Binder variants against an excisionase-family protein

The target is a DNA binding domain-containing protein of the excisionase family, from Bradyrhizobium.

Target sequence: MNEELKTLLSRPTASIPDVDRVCFGLARQASYAAAKNGDIPTIKVGRSLFVPTVALRKILGIEVAA

Starting minibinder: SKNARAFKTMVRIMIKYMKRAVKKGKADSRALSQARMWISLLEKQLKKAPKDKELKKLLKEMKKLLKKLIKIFRKMKKQ

Backbone model:
């Protein structure tokens, strides 16, 4: 597993820019489009949107460790 | 399922990025690493759903694009 992906998933949430940077290289706002489509779950924390990493792990098919 | 649909959406996003990089003639080691990561994830998903024709198609397309990006990367290194 990519070290950046491992680090991203170690947090309880991931910001949309971080998901784009880690998973999609330099494709800015790519995850934002998927979130608007409803395919990637988000939660609002203040004025920002975050992806729960538990949900991201399930989507990617990565084992959920304790 | 929602997770399978979401995974395919993310794969399509990565494919779009790779196509754009091929068109621009630009590739770096990070792009190659990310493409290999997605291929590994695709192969894992296909093991769980070996009859999923769309996953097979996506994997084939991503491997094709990775081969193009590797050629571009090697060409850039020679300069």
């Amino acid at each position: 597993m990519n070290e950046e992906l491992k680090t991203l998933l170690s947090r309880p949430t991931a910001s949309i820019p971080d998901v784009d940077r880690v998973c999609f290289g330099l494709a800015r706002q790519a995850s934002y489009a998927a979130a608007k489509n409803g395919d990637i779950p988000t939660i609002k924390v203040g004025r920002s949107l975050f992806v729960p990493t538990v949900a991201l792990r399930k989507i990617l098919g990565i084992e959920v460790a304790a | 399922s929602k997770n399978a649909r979401a995974f395919k959406t993310m794969v399509r996003i990565m494919i779009k990025y790779m196509k754009r990089a091929v068109k621009k003639g630009k590739a770096d080691s990070r792009a190659l690493s990310q493409a290999r990561m997605w291929i590994s994830l695709l192969e894992k998903q296909l093991k769980k759903a070996p009859k999923d024709k769309e996953l097979k198609k996506l994997l084939k397309e991503m491997k094709k694009l990775l081969k193009k990006l590797i050629k571009i990367f090697r060409k850039m290194k020679k300069q």

All structures and binding outcomes here are computed predictions, not measurements.

1. Q: What does Thr9Ile, in the binder's first helix, do to the starting design?
A: Predicted affinity rises, and this variant becomes the running best. Isoleucine gives up threonine's hydrogen bond to target Asp39 but still rests against that residue, while binder Tyr17 gains contact with target Leu26. Nonpolar packing may be worth more here than the hydrogen bond.

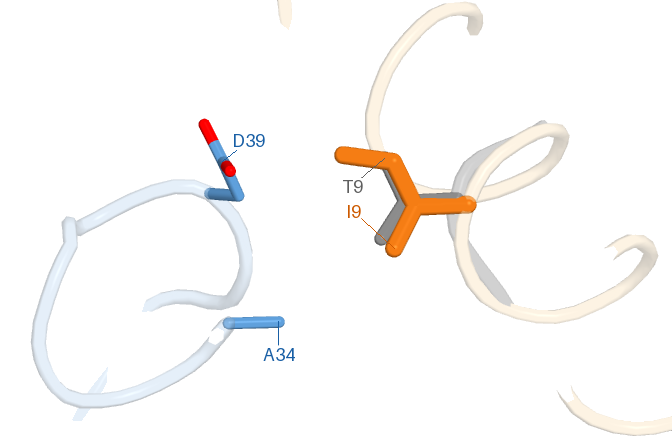
Thr9Ile is shown with the old side chain in gray, the new one in orange, and target Ala34 and Asp39 in blue. Dashes in these pictures mark polar contacts in a single prediction; some don't hold up in repeat predictions, and the text doesn't count them.

2. Q: How does Ile9Thr/Ile13Glu, both in the first helix, compare with the running best?
A: It is inferior by the score and is dropped. Position 9 shifts from target Asp39 to Ala34, and position 13 trades target Phe24 for Ala30. Losing nonpolar cover on Phe24 may hurt, but the earlier gain is also undone, so the effects cannot be separated.

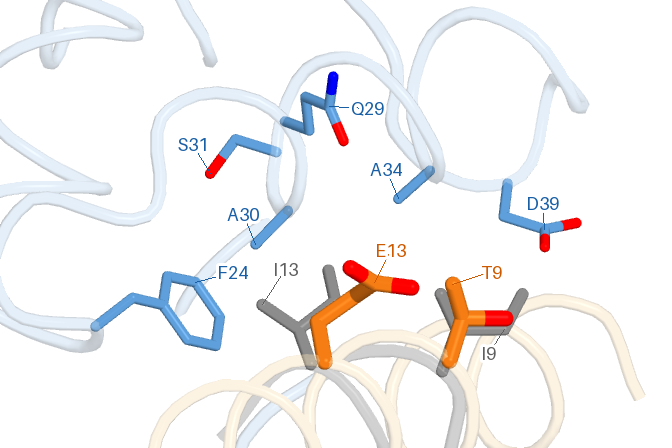
Ile9Thr/Ile13Glu is shown with target Phe24, Ala30, Ala34 and Asp39.

3. Q: What follows from Gln45Glu, in the second helix?
A: The variant is expected to be a weaker binder, so Gln45 stays. Glutamine hydrogen-bonds to the backbone of target Ile59, whereas glutamate only grazes target Leu60 and Gly61. The site probably needs the amide's hydrogen bond donor, which a carboxylate lacks.

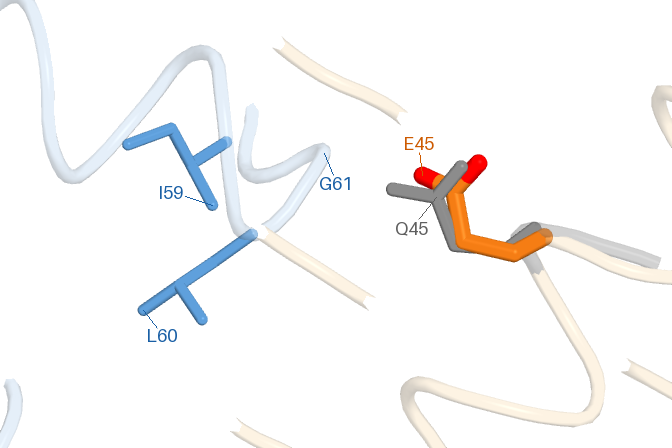
Gln45Glu appears beside target Ile59, Leu60 and Gly61.

4. Q: How does Arg30Tyr, early in the second helix, fare?
A: Predicted affinity falls sharply, and Arg30 is retained. Both side chains hydrogen-bond to the backbone of target Arg21, but arginine's salt bridge with target Glu4 gives way to packing and a hydrogen bond. The charge pair seems valuable, despite the nearby positive charge of Arg21.

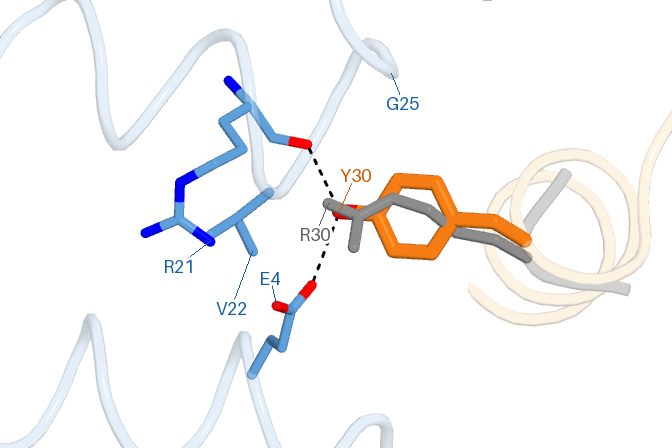
Arg30Tyr is drawn with target Glu4, Arg21, Val22 and Gly25.

5. Q: What is the effect of Phe7His/Ile13Met, in the first helix?
A: The pair is predicted to be very harmful and is discarded. In the running best, Phe7 lies against target Ile59 and Leu60, and Ile13 against target Phe24. The variant cannot be placed reliably on the target, so its contacts are unknown. Disrupted hydrophobic packing is plausible, but neither replacement can be singled out.

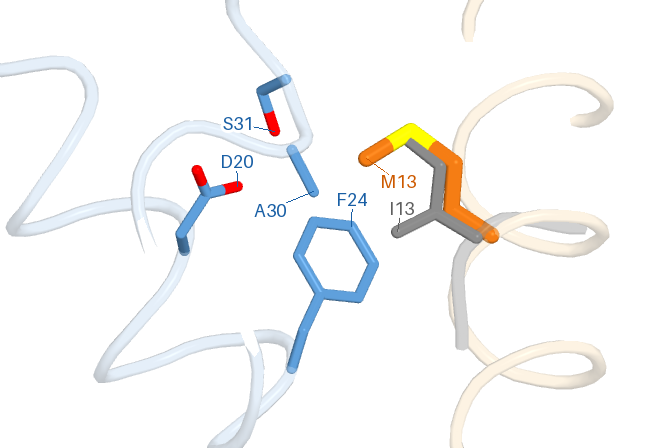
Ile13Met is shown with target Asp20, Phe24, Ala30 and Ser31.

6. Q: What happens with Gln34Ile, in the second helix?
A: This variant is expected to be a stronger binder and becomes the running best. Glutamine's hydrogen bonds to the backbone of target Arg21, Val22 and Gly25 are exchanged for contact with target Phe24, and binder Trp38 loses its packing against target Cys23. Covering the aromatic ring may yield more than hydrogen bonds that must compete with water.

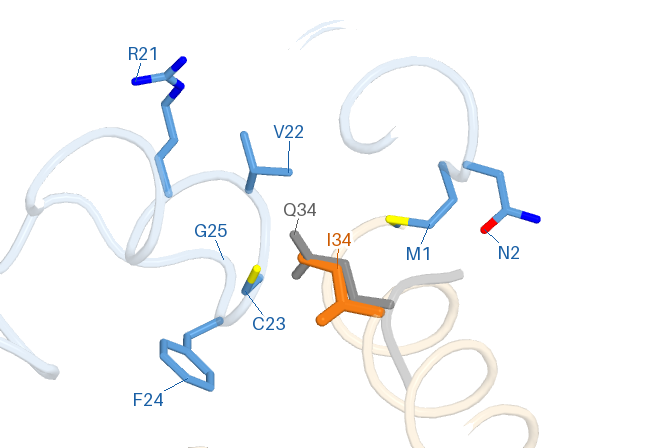
Gln34Ile appears with target Arg21, Val22, Cys23, Phe24 and Gly25.

7. Q: Where does Ile9Glu, in the first helix, rank?
A: It is inferior by the score, so Ile9 remains. A side chain that fits against target Asp39 now brings a negative charge close to it. Repulsion between the carboxylates is the likely cost, although binder Met10 gains contact with target Leu60.

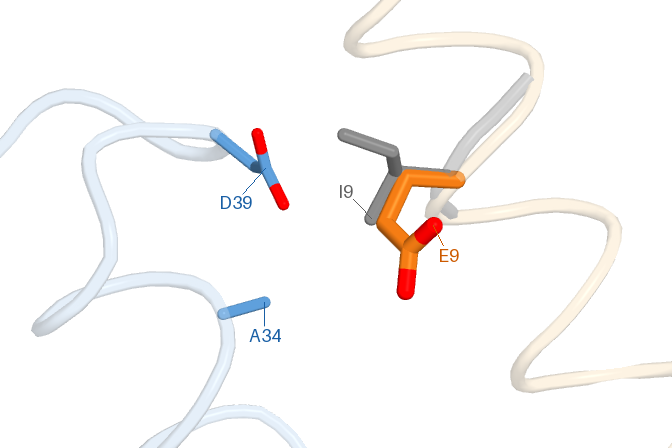
Ile9Glu is drawn beside target Ala34 and Asp39.

8. Q: What does Asn3Ile do at the start of the first helix?
A: Predicted affinity is about level, and Asn3 stays. Either side chain leans on target Lys58 and Ile59, which suggests that extra hydrophobicity adds little here.

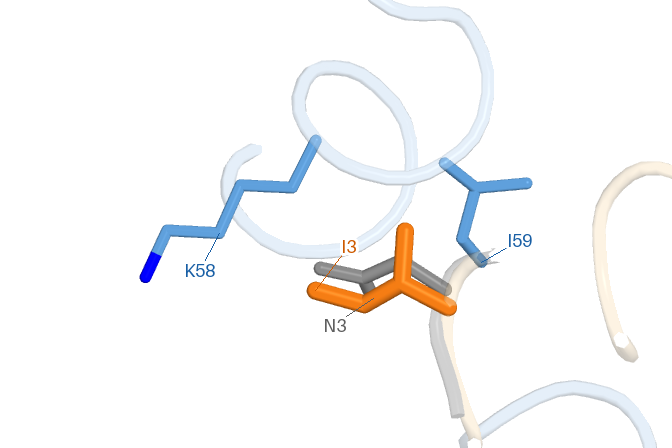
Asn3Ile is shown with target Lys58 and Ile59.

9. Q: How does Ala49Asp, in a binder loop, fare?
A: It is predicted to be harmless but brings no gain and is not kept. Neither residue makes lasting contact with the target, which probably explains why the charge is tolerated.

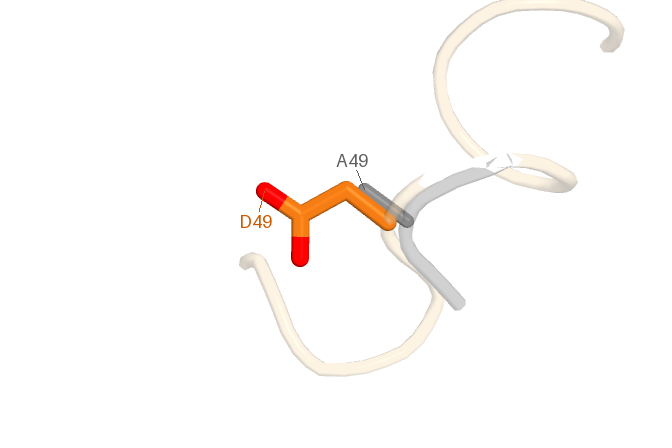
Ala49Asp is shown with no target residue near enough to draw.

10. Q: What is the effect of Lys51Asn, also in a loop?
A: The variant is about equal by the score, leaving the running best unchanged. Lysine and asparagine both lack a steady target partner, so the lost charge appears unimportant to the interface.

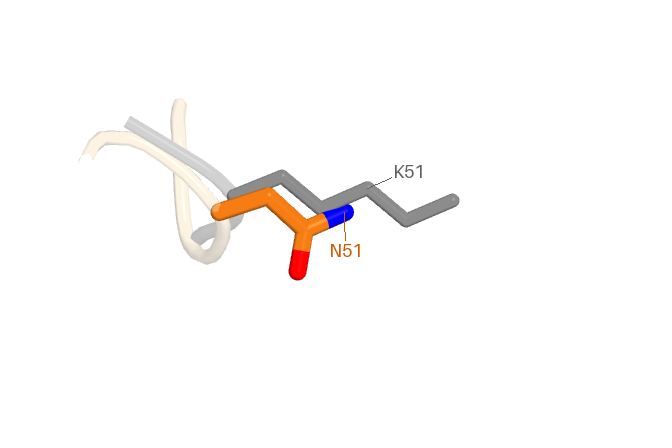
Lys51Asn appears with no target residue in drawing range.

11. Q: What comes of Lys16Arg/Ile34Leu, in the first and second helices respectively?
A: Predicted affinity hardly moves, and neither replacement is adopted. Position 16 has no persistent target contact before or after, and Leu34 meets target Phe24 as isoleucine does. Either aliphatic side chain seems to serve, though leucine is not tested alone.

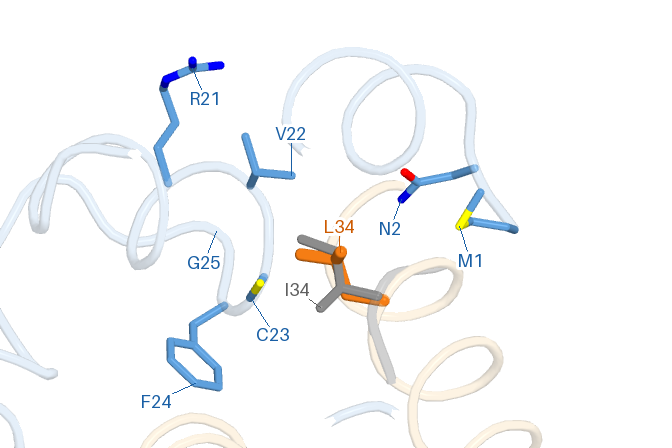
Ile34Leu is drawn with target Val22, Cys23, Phe24 and Gly25.

12. Q: How does Met37Leu, in the second helix, compare?
A: It is expected to bind about as well, and Met37 stays. Methionine only brushes target Asn2, Leu5, Val22 and Cys23, and leucine sits just as lightly by target Met1, Asn2 and Leu5. Such loose contact may leave room for either shape.

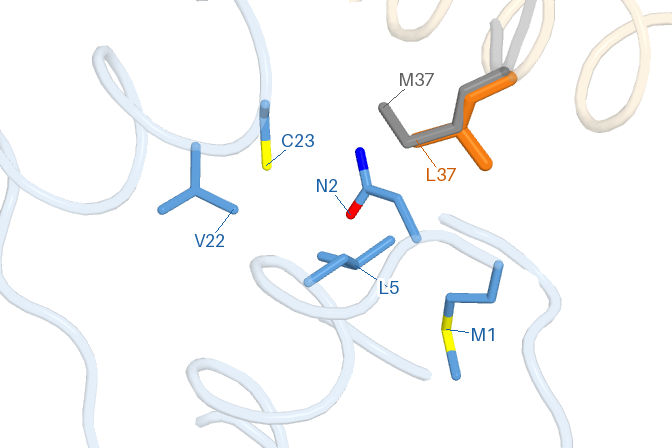
Met37Leu appears with target Met1, Asn2, Leu5, Val22 and Cys23.

13. Q: What happens with Ile9Phe/Met10Phe, neighbors in the first helix?
A: The variant is far inferior by the score and is set aside. Position 9 moves from target Asp39 to Ala33 and Ala34. Position 10 keeps target Phe24 and Ile40, loses Leu56, and adds Ala34 and Ile59. Two rigid rings may fit poorly despite their new contacts, but the share of each is unknown.

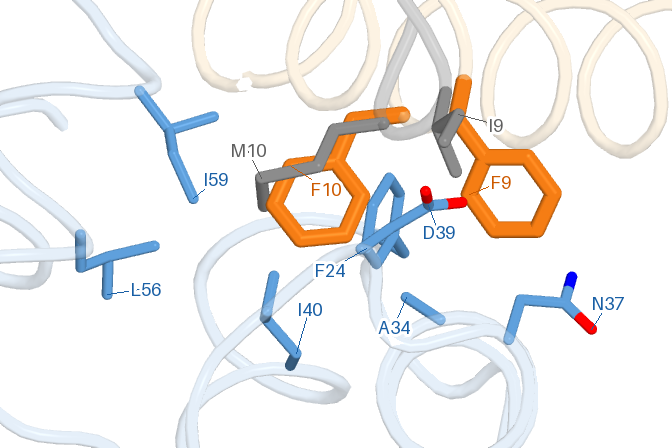
Ile9Phe/Met10Phe is shown with target Phe24, Ala34, Asp39, Ile40, Leu56 and Ile59.

14. Q: What does Phe7Gln, in the first helix, do?
A: Predicted affinity falls steeply, so Phe7 is retained. Glutamine still touches target Ile59 and hydrogen-bonds to its backbone, but loses target Leu60. Binder Asn3 and Gln45 also lose their hold on Ile59. The phenyl ring probably both covers this hydrophobic patch and steadies the surrounding contacts.

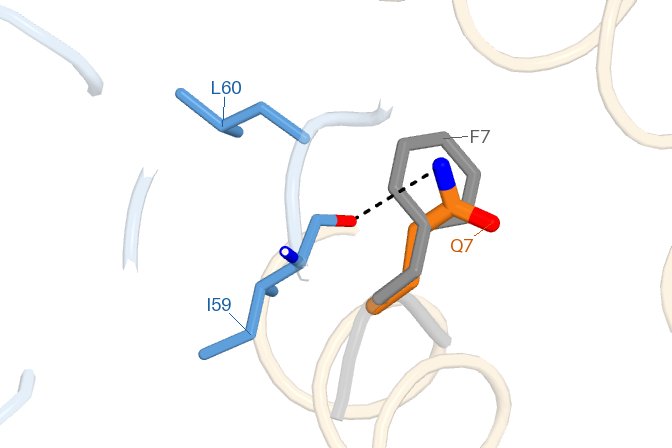
Phe7Gln is drawn beside target Ile59 and Leu60.

15. Q: Where does Met14Ile, in the first helix, rank?
A: It is expected to be a much weaker binder and is dropped. Both residues touch target Phe24, but binder Trp38 loses contact with that ring, while binder Met10 gains target Leu60. Beta-branched isoleucine may disturb an arrangement around Phe24 that flexible methionine permits.

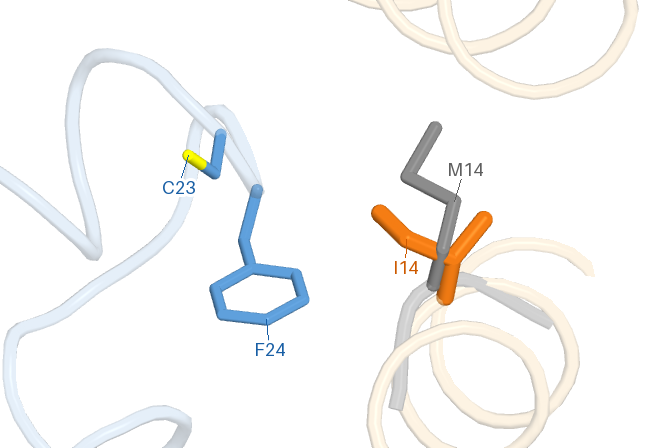
Met14Ile appears with target Cys23 and Phe24.

16. Q: How does Tyr17Glu/Lys51Asn, in the first helix and a loop, fare?
A: The pair is predicted to be helpful and is carried forward. Tyr17 touches target Leu26 and Ala30, whereas Glu17 keeps only Leu26, and binder Met10 gains target Cys23. Position 51 still has no steady partner. Since Lys51Asn alone is neutral in variant 10, Tyr17Glu probably supplies the gain, though the contacts do not clearly explain it.

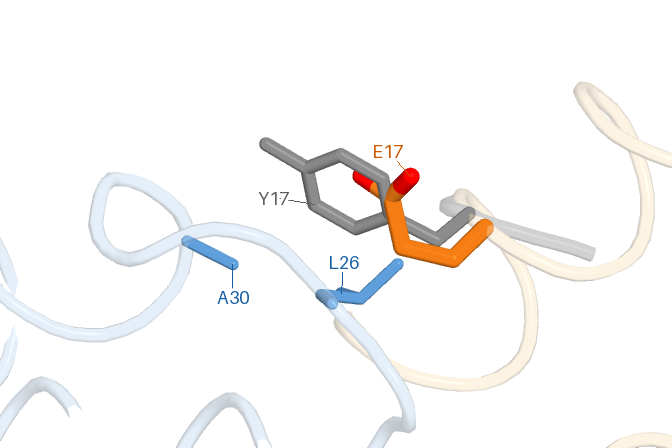
Tyr17Glu is shown with target Leu26 and Ala30.

The best design overall is variant 16, which carries Thr9Ile/Tyr17Glu/Gln34Ile/Lys51Asn. It is far superior to the start by the score, and its interface is predicted with confidence.

Final sequence: SKNARAFKIMVRIMIKEMKRAVKKGKADSRALSIARMWISLLEKQLKKAPNDKELKKLLKEMKKLLKKLIKIFRKMKKQ

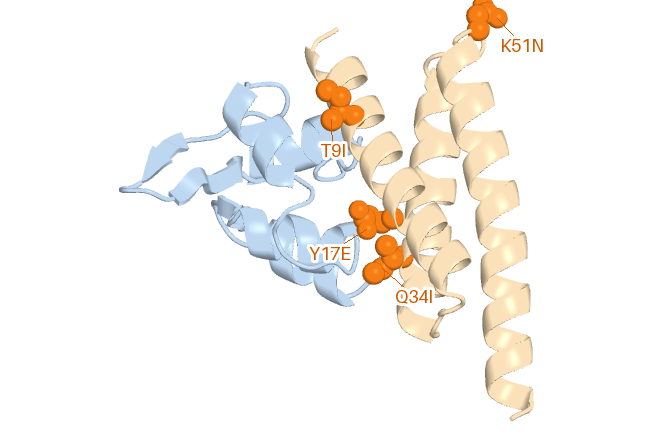
The final complex shows the target in pale blue, the binder in pale orange, and side chains that differ from the start as orange spheres.

The predictions favor two binder helices that cover target Phe24, Ile59 and Leu60 with well-fitted hydrophobic side chains. Binder Met10, Ile13, Met14, Trp38 and an aliphatic residue at 34 surround Phe24, while binder Phe7 covers Ile59 and Leu60, with Leu41 also meeting Leu60. Beside target Asp39, isoleucine is the preferred residue among those tried at binder position 9. Two polar links are worth keeping: binder Arg30 to target Glu4, and binder Gln45 to the backbone of target Ile59. Glutamate appears preferable to tyrosine at binder position 17, and positions 3, 16, 37, 49 and 51 tolerate the replacements tried.

The predictions disfavor glutamate at binder positions 9 and 45, glutamine at 7, isoleucine at 14, tyrosine at 30, and paired phenylalanines at 9 and 10. Around target Phe24, a side chain seems to need a suitable shape as well as nonpolar character.